The binder covers a mostly helical surface on a SAM domain-containing protein from Rhizophagus, where polar, charged and aromatic side chains mix and loops form the margins. The binder is a nanobody, whose variable loops are CDR1, CDR2 and CDR3.

Target sequence: MSSSASTSTDPLFEEVKGYSTEQLITYLQTKIFNFKENDFTILRNQRINGQAIVTMTQKEFSNPPFNFIYELARNLSNLIARLNNQNTSYKCLD

Starting nanobody: QVQLQESGGGLVQSGGSLRLSCAASRNISRFFSMGWYRQAPGNQRELVASILDDGFTLYVDSVKGRFTISRDIAENTVYLQMNSLNPEDTAVYYCKGEEEDGGTYYYYWGKGTQVTVSS

Here is the predicted structure of the unmutated complex.
């Protein structure tokens, strides 16, 4: 049940978790999230990679040092929730 | 200072193909990221495809399977092969290069090349 055969070609949770900061930023740019260049600079300066971002909350994105606007923070939180749900949905007894 | 120059745009019929080129004024191996963006009238500039110095590539969903980004370090050029074009692909296409030096990030944009897909 690896199921990464999604029609949107979304990467698996484990693939995203393994992204470097630059791979993560590239992935985020494929989303319609209205990022500004400074938002990416913040992610780089805080060295946020795939392993880190999948554990982050909307509250963290909205507060220092990120200070992302509400729309971006919510979109990121929803993406992270979707990725985590994908993982739990595929965790079967094997 | 780095200059990026796009070429290969033009008018093409729906279903057709174009190959965009982005020539850089210096060695593109110094860019950790290069990419193609597009902007249609009234819209924000959006990512189309990106390639990192480690070979990692990503495409937005709307172009997956139709567009291919590549680079040729010897030619100092990044390409976007665009197949199965449709009118929704009509936009100005921009090349972007990103480099880091001494902890500072530098971003370079081309002037853009127009792609028009007629139905």
């Amino acid at each position: 049940m690896s199921s990464s055969a999604s029609t949107s070609t979304d990467p698996l949770f484990e693939e995203v978790k393994g992204y470097s900061t630059e791979q993560l930023i590239t992935y985020l740019q494929t989303k319609i999230f209205n990022f500004k260049e400074n938002d990416f600079t913040i992610l780089r300066n805080q060295r946020i990679n795939g392993q880190a971002i999948v554990t982050m909350t909307q509250k963290e994105f909205s507060n220092p040092p990120f200070n992302f606007i509400y729309e971006l923070a919510r979109n990121l939180s929803n993406l992270i929730a979707r990725l985590n749900n994908q993982n739990t949905s595929y965790k079967c007894l094997d | 200072q780095v200059q990026l120059q796009e070429s290969g745009g033009g008018l093409v019929q729906s279903g057709g193909s174009l190959r965009l080129s982005c020539a850089a004024s210096r060695n593109i191996s110094r860019f950790f990221s290069m990419g193609w963006y597009r902007q249609a009238p009234g819209n924000q500039r959006e990512l189309v495809a990106s390639i990192l110095d480690d070979g990692f590539t990503l495409y937005v969903d709307s172009v997956k399977g139709r567009f291919t980004i590549s680079r040729d370090i010897a030619e100092n050029t990044v390409y976007l092969q665009m197949n199965s074009l449709n009118p929704e692909d009509t936009a100005v296409y921009y090349c972007k290069g990103e480099e880091e030096d001494g902890g500072t990030y530098y971003y370079y944009w081309g002037k853009g090349t127009q792609v028009t897909v007629s139905s």

All structures and binding outcomes here come from computation, not measurement. Residues are numbered sequentially along each chain, without an antibody numbering scheme. Each mutant is made from, and compared with, the best design so far, called the template. The first template is the starting nanobody, which the model cannot place reliably on the target.

## Mutant 1: position 56

The predicted outcome of changing phenylalanine 56 to aspartate, in CDR2, is a loss of binding. A small acid replaces an aromatic ring, but neither design docks convincingly, so no contact can explain the result.

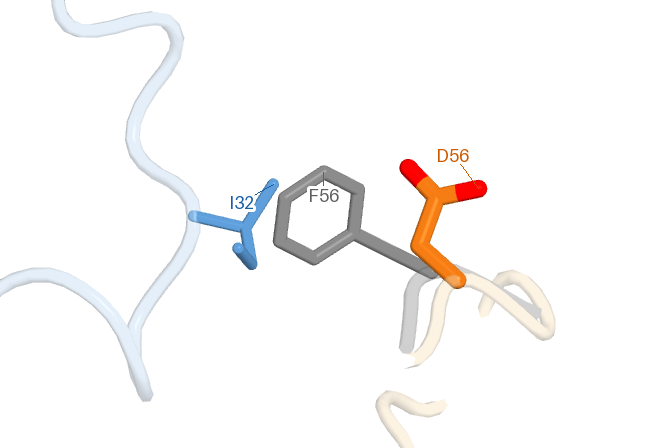
Phenylalanine 56 to aspartate near target Ile32, with the old binder laid onto the new pose; in close-ups, old side chains are gray, new ones orange and target residues blue. Dashes in these pictures mark polar contacts in a single prediction; only those that persist from model to model count as bonds in the text.

## Mutant 2: position 56

Changing phenylalanine 56 to alanine hurts predicted binding. The placement remains uncertain. Since a neutral replacement also loses, the missing ring may matter more than the charge added earlier.

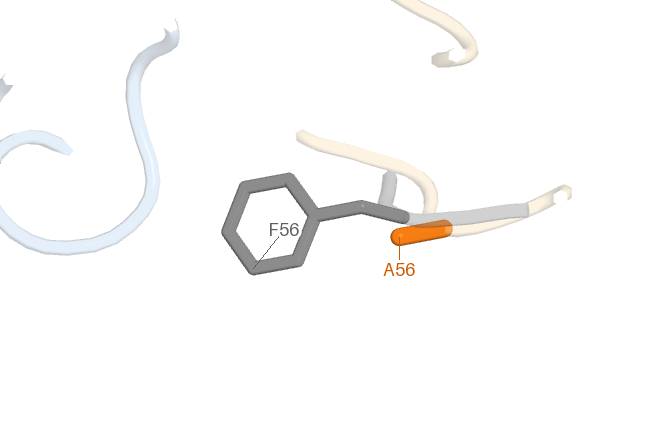
Phenylalanine 56 to alanine, with the old binder laid onto the new pose and no target residue close enough to draw.

## Mutant 3: positions 58 and 59

Per the model, changing leucine 58 to alanine and tyrosine 59 to histidine, both in CDR2, greatly enhances recognition. A well-defined complex appears, in which binder Ala58 rests against target Thr26 and binder His59 grazes target Thr30. Smaller side chains may let the loop approach this helix, though the two effects are not separated here. This mutant becomes the template.

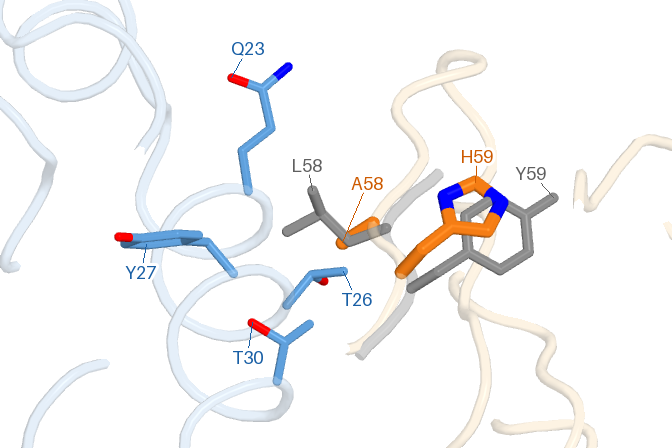
Leucine 58 to alanine and tyrosine 59 to histidine, with target Gln23, Thr26, Tyr27 and Thr30.

## Mutant 4: position 58

With alanine 58 changed to threonine, the binder is expected to grip far more loosely than the template. The alanine sits against target Thr26, whereas the mutant has no reliable placement. The site seems to have little room for a branched side chain.

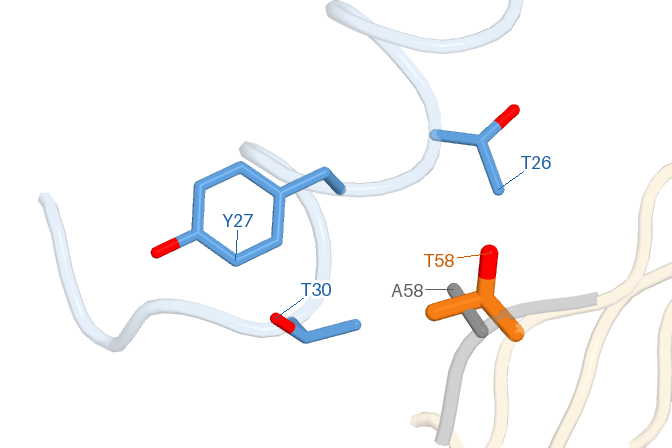
Alanine 58 to threonine, with target Thr26, Tyr27 and Thr30.

## Mutant 5: positions 56, 105 and 107

After changing phenylalanine 56 to glycine and, in CDR3, tyrosine 105 to phenylalanine and tyrosine 107 to asparagine, predicted affinity is much lower. In the template, binder Phe56 lies against target Tyr19, Gln23 and Thr26. Binder Tyr105 leans on and hydrogen-bonds to target Arg44, while binder Tyr107 brushes target Glu37. The mutant no longer docks convincingly. Losing the ring at 56 or the hydroxyl at 105 could explain this, but no change is isolated.

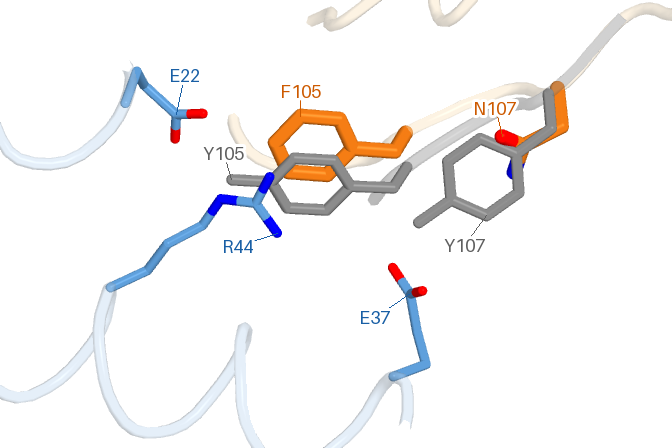
Tyrosine 105 to phenylalanine and tyrosine 107 to asparagine, laid onto the template's pose, with target Glu22, Glu37 and Arg44.

## Mutant 6: positions 50 and 56

For serine 50 to threonine with phenylalanine 56 to threonine, both in CDR2, the computed outcome is a large loss. The model cannot settle on a complex. Binder Ser50 only skims target Thr26, so losing the broad aromatic contact at 56 is a plausible cause, although crowding at 50 may contribute.

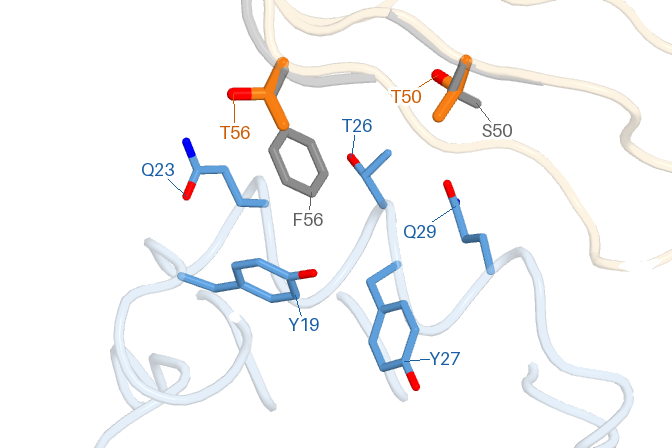
Phenylalanine 56 to threonine and serine 50 to threonine, laid onto the template's pose, with target Tyr19, Gln23, Thr26, Tyr27 and Gln29.

## Mutant 7: position 100

Changing glutamate 100 to arginine, in CDR3, helps predicted binding. The glutamate has no lasting contact, whereas the arginine forms a salt bridge with target Glu22. Replacing a negative charge with a positive one near this acid apparently outweighs the repulsion from nearby target Arg44. This mutant becomes the template.

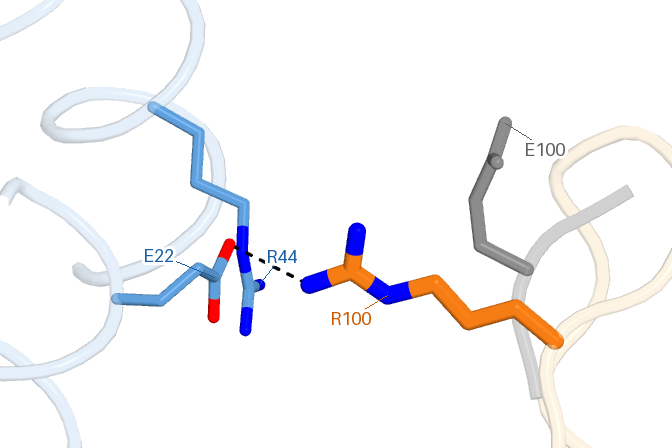
Glutamate 100 to arginine, with target Glu22 and Arg44.

## Mutant 8: position 57

According to the model, changing threonine 57 to isoleucine, in CDR2, impairs recognition. Neither side chain holds a contact with the target, so the effect appears indirect. In the binder's framework, Asp61 loses its salt bridge to target Lys31, and Lys64 loses its packing and backbone hydrogen bond with target Thr9. A new hydrogen bond from binder Tyr105 to target Glu22 apparently does not compensate.

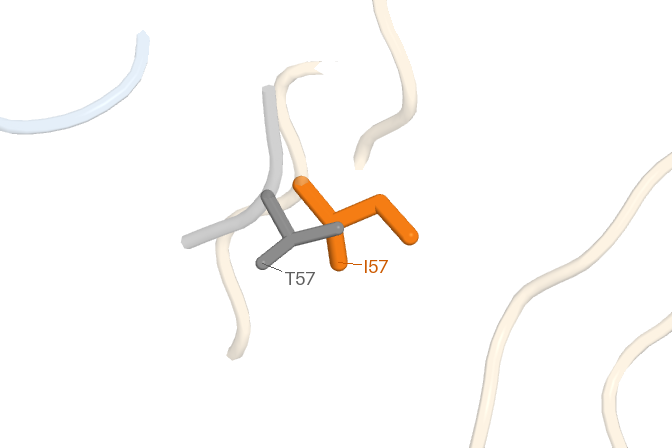
Threonine 57 to isoleucine, with no target residue close enough to draw.

## Mutant 9: positions 32, 52 and 56

Once phenylalanine 32 is changed to alanine, leucine 52 to isoleucine and phenylalanine 56 to leucine, the modelled grip is far looser. In the template, binder Phe32 in CDR1 grazes target Glu22, and binder Leu52 in CDR2 lies across target Glu22, Gln23 and Thr26, a patch partly shared with binder Phe56. The mutant has no dependable placement. All the replacements are nonpolar, which suggests that size and shape matter, without showing at which position.

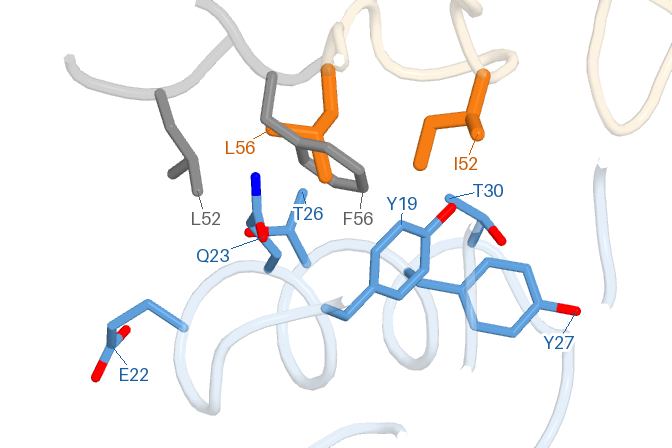
Phenylalanine 56 to leucine and leucine 52 to isoleucine, with target Tyr19, Glu22, Gln23, Thr26, Tyr27 and Thr30.

## Mutant 10: positions 50, 57 and 107

After changing serine 50 to glycine, threonine 57 to isoleucine and tyrosine 107 to lysine, predicted affinity is higher. Binder Lys107 lies against target Glu37 and forms a salt bridge, where the tyrosine has no stable contact in the template. Binder Gly50 skims target Thr26, as the serine does, and binder Ile57 stays out of contact.

The interface also shifts. Binder Lys96 pairs with target Glu37, and binder Tyr37 hydrogen-bonds to target Gln29. Meanwhile, binder Asp61 nears the like-charged target Asp10, and some packing on target Thr26 and Thr30 is lost. The new charge pairs are a plausible source of the gain, but no change can be credited individually. All three are carried into the new template, including the isoleucine that loses on its own.

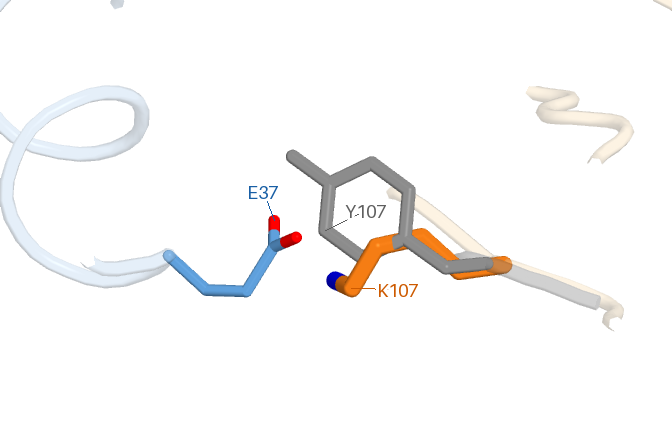
Tyrosine 107 to lysine beside target Glu37, with the old binder laid onto the new pose.

## Mutant 11: positions 98 and 102

The predicted result of glutamate 98 to threonine with glycine 102 to aspartate, both in CDR3, is a large loss. Binder Glu98 forms a salt bridge with target Arg44, despite lying near the acidic target Glu37, and threonine keeps no contact. Position 102 stays off the target in both designs. The broken bridge is the visible explanation, although replacing glycine could also restrict the loop.

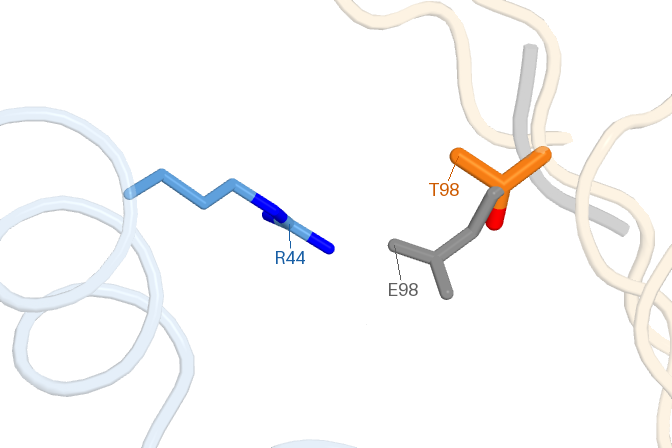
Glutamate 98 to threonine, with target Arg44.

## Mutant 12: position 58

Changing alanine 58 to leucine, the starting residue, greatly hurts computed binding. The alanine now only brushes target Thr26 and Thr30. Leucine presses against both and against target Tyr27, and binder Lys64 gains packing on target Thr9. The extra contact does not explain the loss, but together with the threonine result it suggests that bulk here hinders the seating of CDR2.

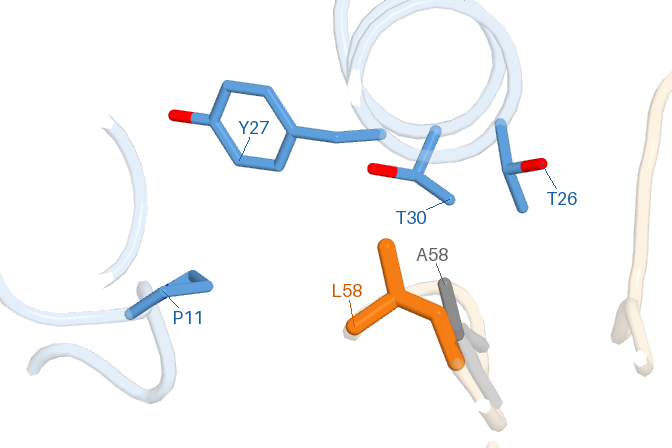
Alanine 58 to leucine, with target Pro11, Thr26, Tyr27 and Thr30.

## Mutant 13: position 100

Per the model, changing arginine 100 to lysine probably leaves recognition intact. By now the arginine only grazes target Glu22. The lysine holds no contact, while binder Lys64 gains packing on target Thr9. A specific salt bridge from position 100 therefore seems dispensable, and the template keeps arginine.

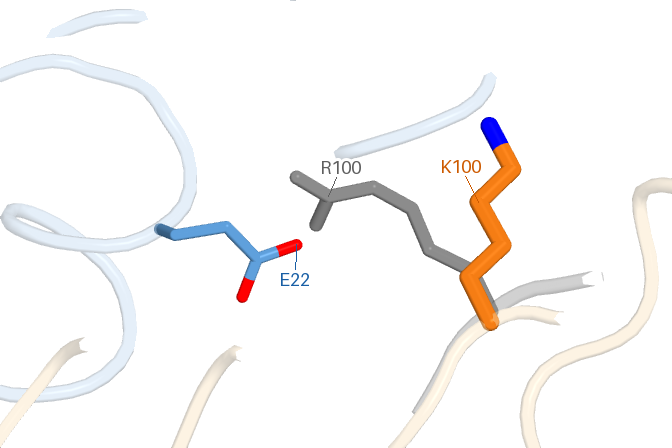
Arginine 100 to lysine, with target Glu22.

## Mutant 14: positions 98 and 107

With glutamate 98 changed to tryptophan and lysine 107 to arginine, the binder is expected to hold the target far more weakly. The template's salt bridges from these positions to target Arg44 and Glu37 give way to an uncertain placement. Arginine preserves the charge at 107, so suspicion falls on the bulky, neutral tryptophan, though neither change is tested alone.

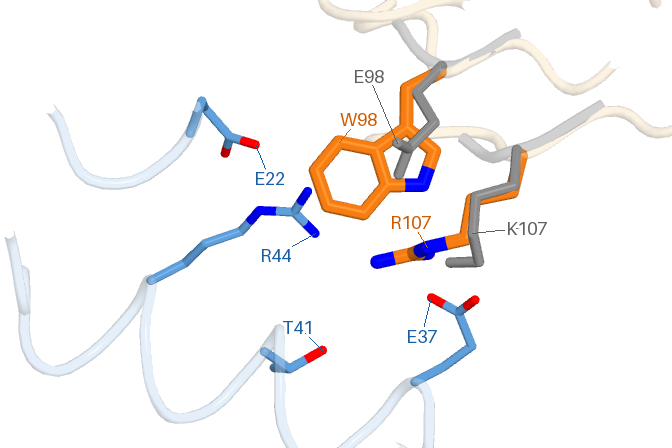
Lysine 107 to arginine and glutamate 98 to tryptophan, laid onto the template's pose, with target Glu22, Glu37, Thr41 and Arg44.

## Mutant 15: positions 52, 100 and 105

After changing leucine 52 to threonine, arginine 100 to glycine and tyrosine 105 to arginine, modelled affinity is much lower. Binder Thr52 still meets target Glu22 and Gln23, but binder Gly100 has no contact. Binder Arg105 pairs with target Glu22, yet it brings a like charge against target Arg44, where the tyrosine packs without repulsion. Binder Phe32 loses its packing on target Glu22, and binder Ala58 regains its own on target Thr26. Repulsion and reduced nonpolar surface may both contribute.

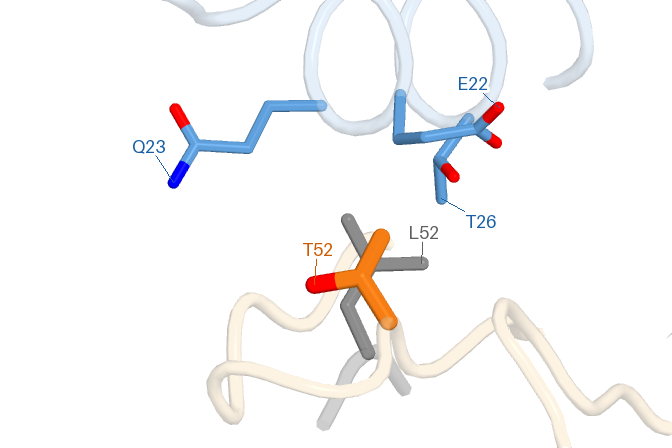
Leucine 52 to threonine, with target Glu22, Gln23 and Thr26.

## Mutant 16: position 52

For leucine 52 to tryptophan, the computed outcome is a large loss. The leucine fits against target Glu22 and Gln23, whereas the mutant docks differently, with the tryptophan on target Arg82. The double ring is probably too large for the original site.

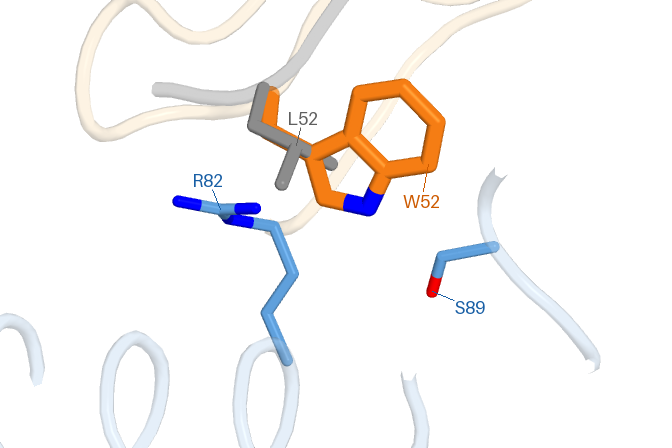
Leucine 52 to tryptophan with target Arg82 and Ser89, the old binder laid onto the new pose.

## Mutant 17: positions 52 and 54

Changing leucine 52 to valine and aspartate 54 to asparagine, both in CDR2, hurts predicted binding. Binder Val52 keeps the packing on target Glu22 and Gln23 and adds Thr26. Binder Asn54 only brushes target Gln23, losing the aspartate's hydrogen bond. A carboxylate may be the better acceptor here, but the valine could share responsibility.

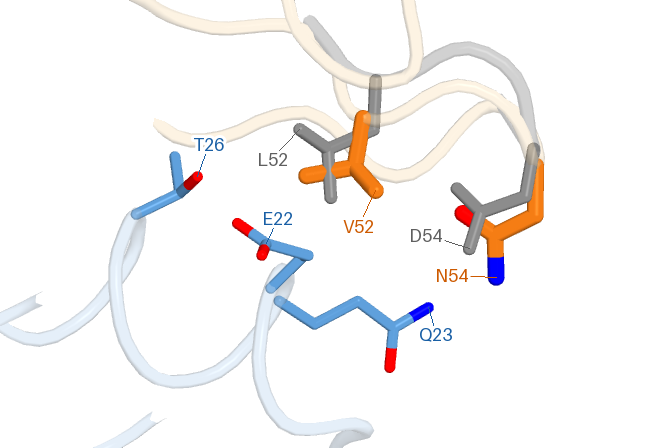
Leucine 52 to valine and aspartate 54 to asparagine, with target Glu22, Gln23 and Thr26.

## Mutant 18: position 32

In the model, changing phenylalanine 32 to valine impairs recognition. Both side chains rest on target Glu22, and binder Tyr105 gains a hydrogen bond to that residue, so the contacts do not explain the loss. The ring may fill the space better or support neighbouring loops.

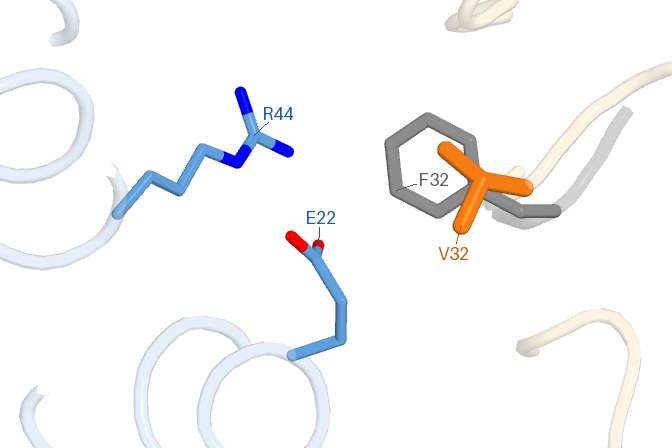
Phenylalanine 32 to valine, with target Glu22 and Arg44.

## What the target favors

The best design is mutant 10, which has a confidently modelled interface and is predicted to bind far better than the start. It carries Gly50, Ile57, Ala58, His59, Arg100 and Lys107.

Final nanobody: QVQLQESGGGLVQSGGSLRLSCAASRNISRFFSMGWYRQAPGNQRELVAGILDDGFIAHVDSVKGRFTISRDIAENTVYLQMNSLNPEDTAVYYCKGEERDGGTYYKYWGKGTQVTVSS

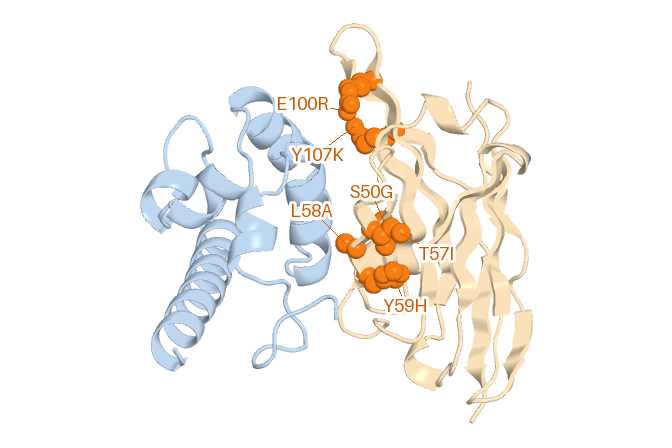
The final complex, with the target pale blue, the binder pale orange and side chains that differ from the start as orange spheres.

On the target's Glu22 to Thr30 helix and neighbouring Tyr19, the predictions favor a close fit: aromatic rings at binder positions 32 and 56, leucine at 52, aspartate at 54 to accept a hydrogen bond from target Gln23, and a small residue at 58.

In CDR3 they favor complementary charges, with lysines at 96 and 107 facing target Glu37, and glutamate at 98 and a neutral tyrosine at 105 facing target Arg44. Either arginine or lysine serves at 100. The preferences at 54, 98, 105 and 107 are less certain because they rest on combined changes, and position 96 is never varied.

The framework, also never varied, completes the modelled interface. Binder Tyr37 and Leu47 meet target Gln29, binder Glu46 and Val60 lie against target Phe33, binder Asp61 pairs with target Lys31, and binder Lys64 hydrogen-bonds to the backbone of target Thr9.

The predictions argue against bulk or branching at binder position 58, tryptophan at 52, removing the rings at 32 or 56 and, more tentatively, giving up the acid that faces target Arg44.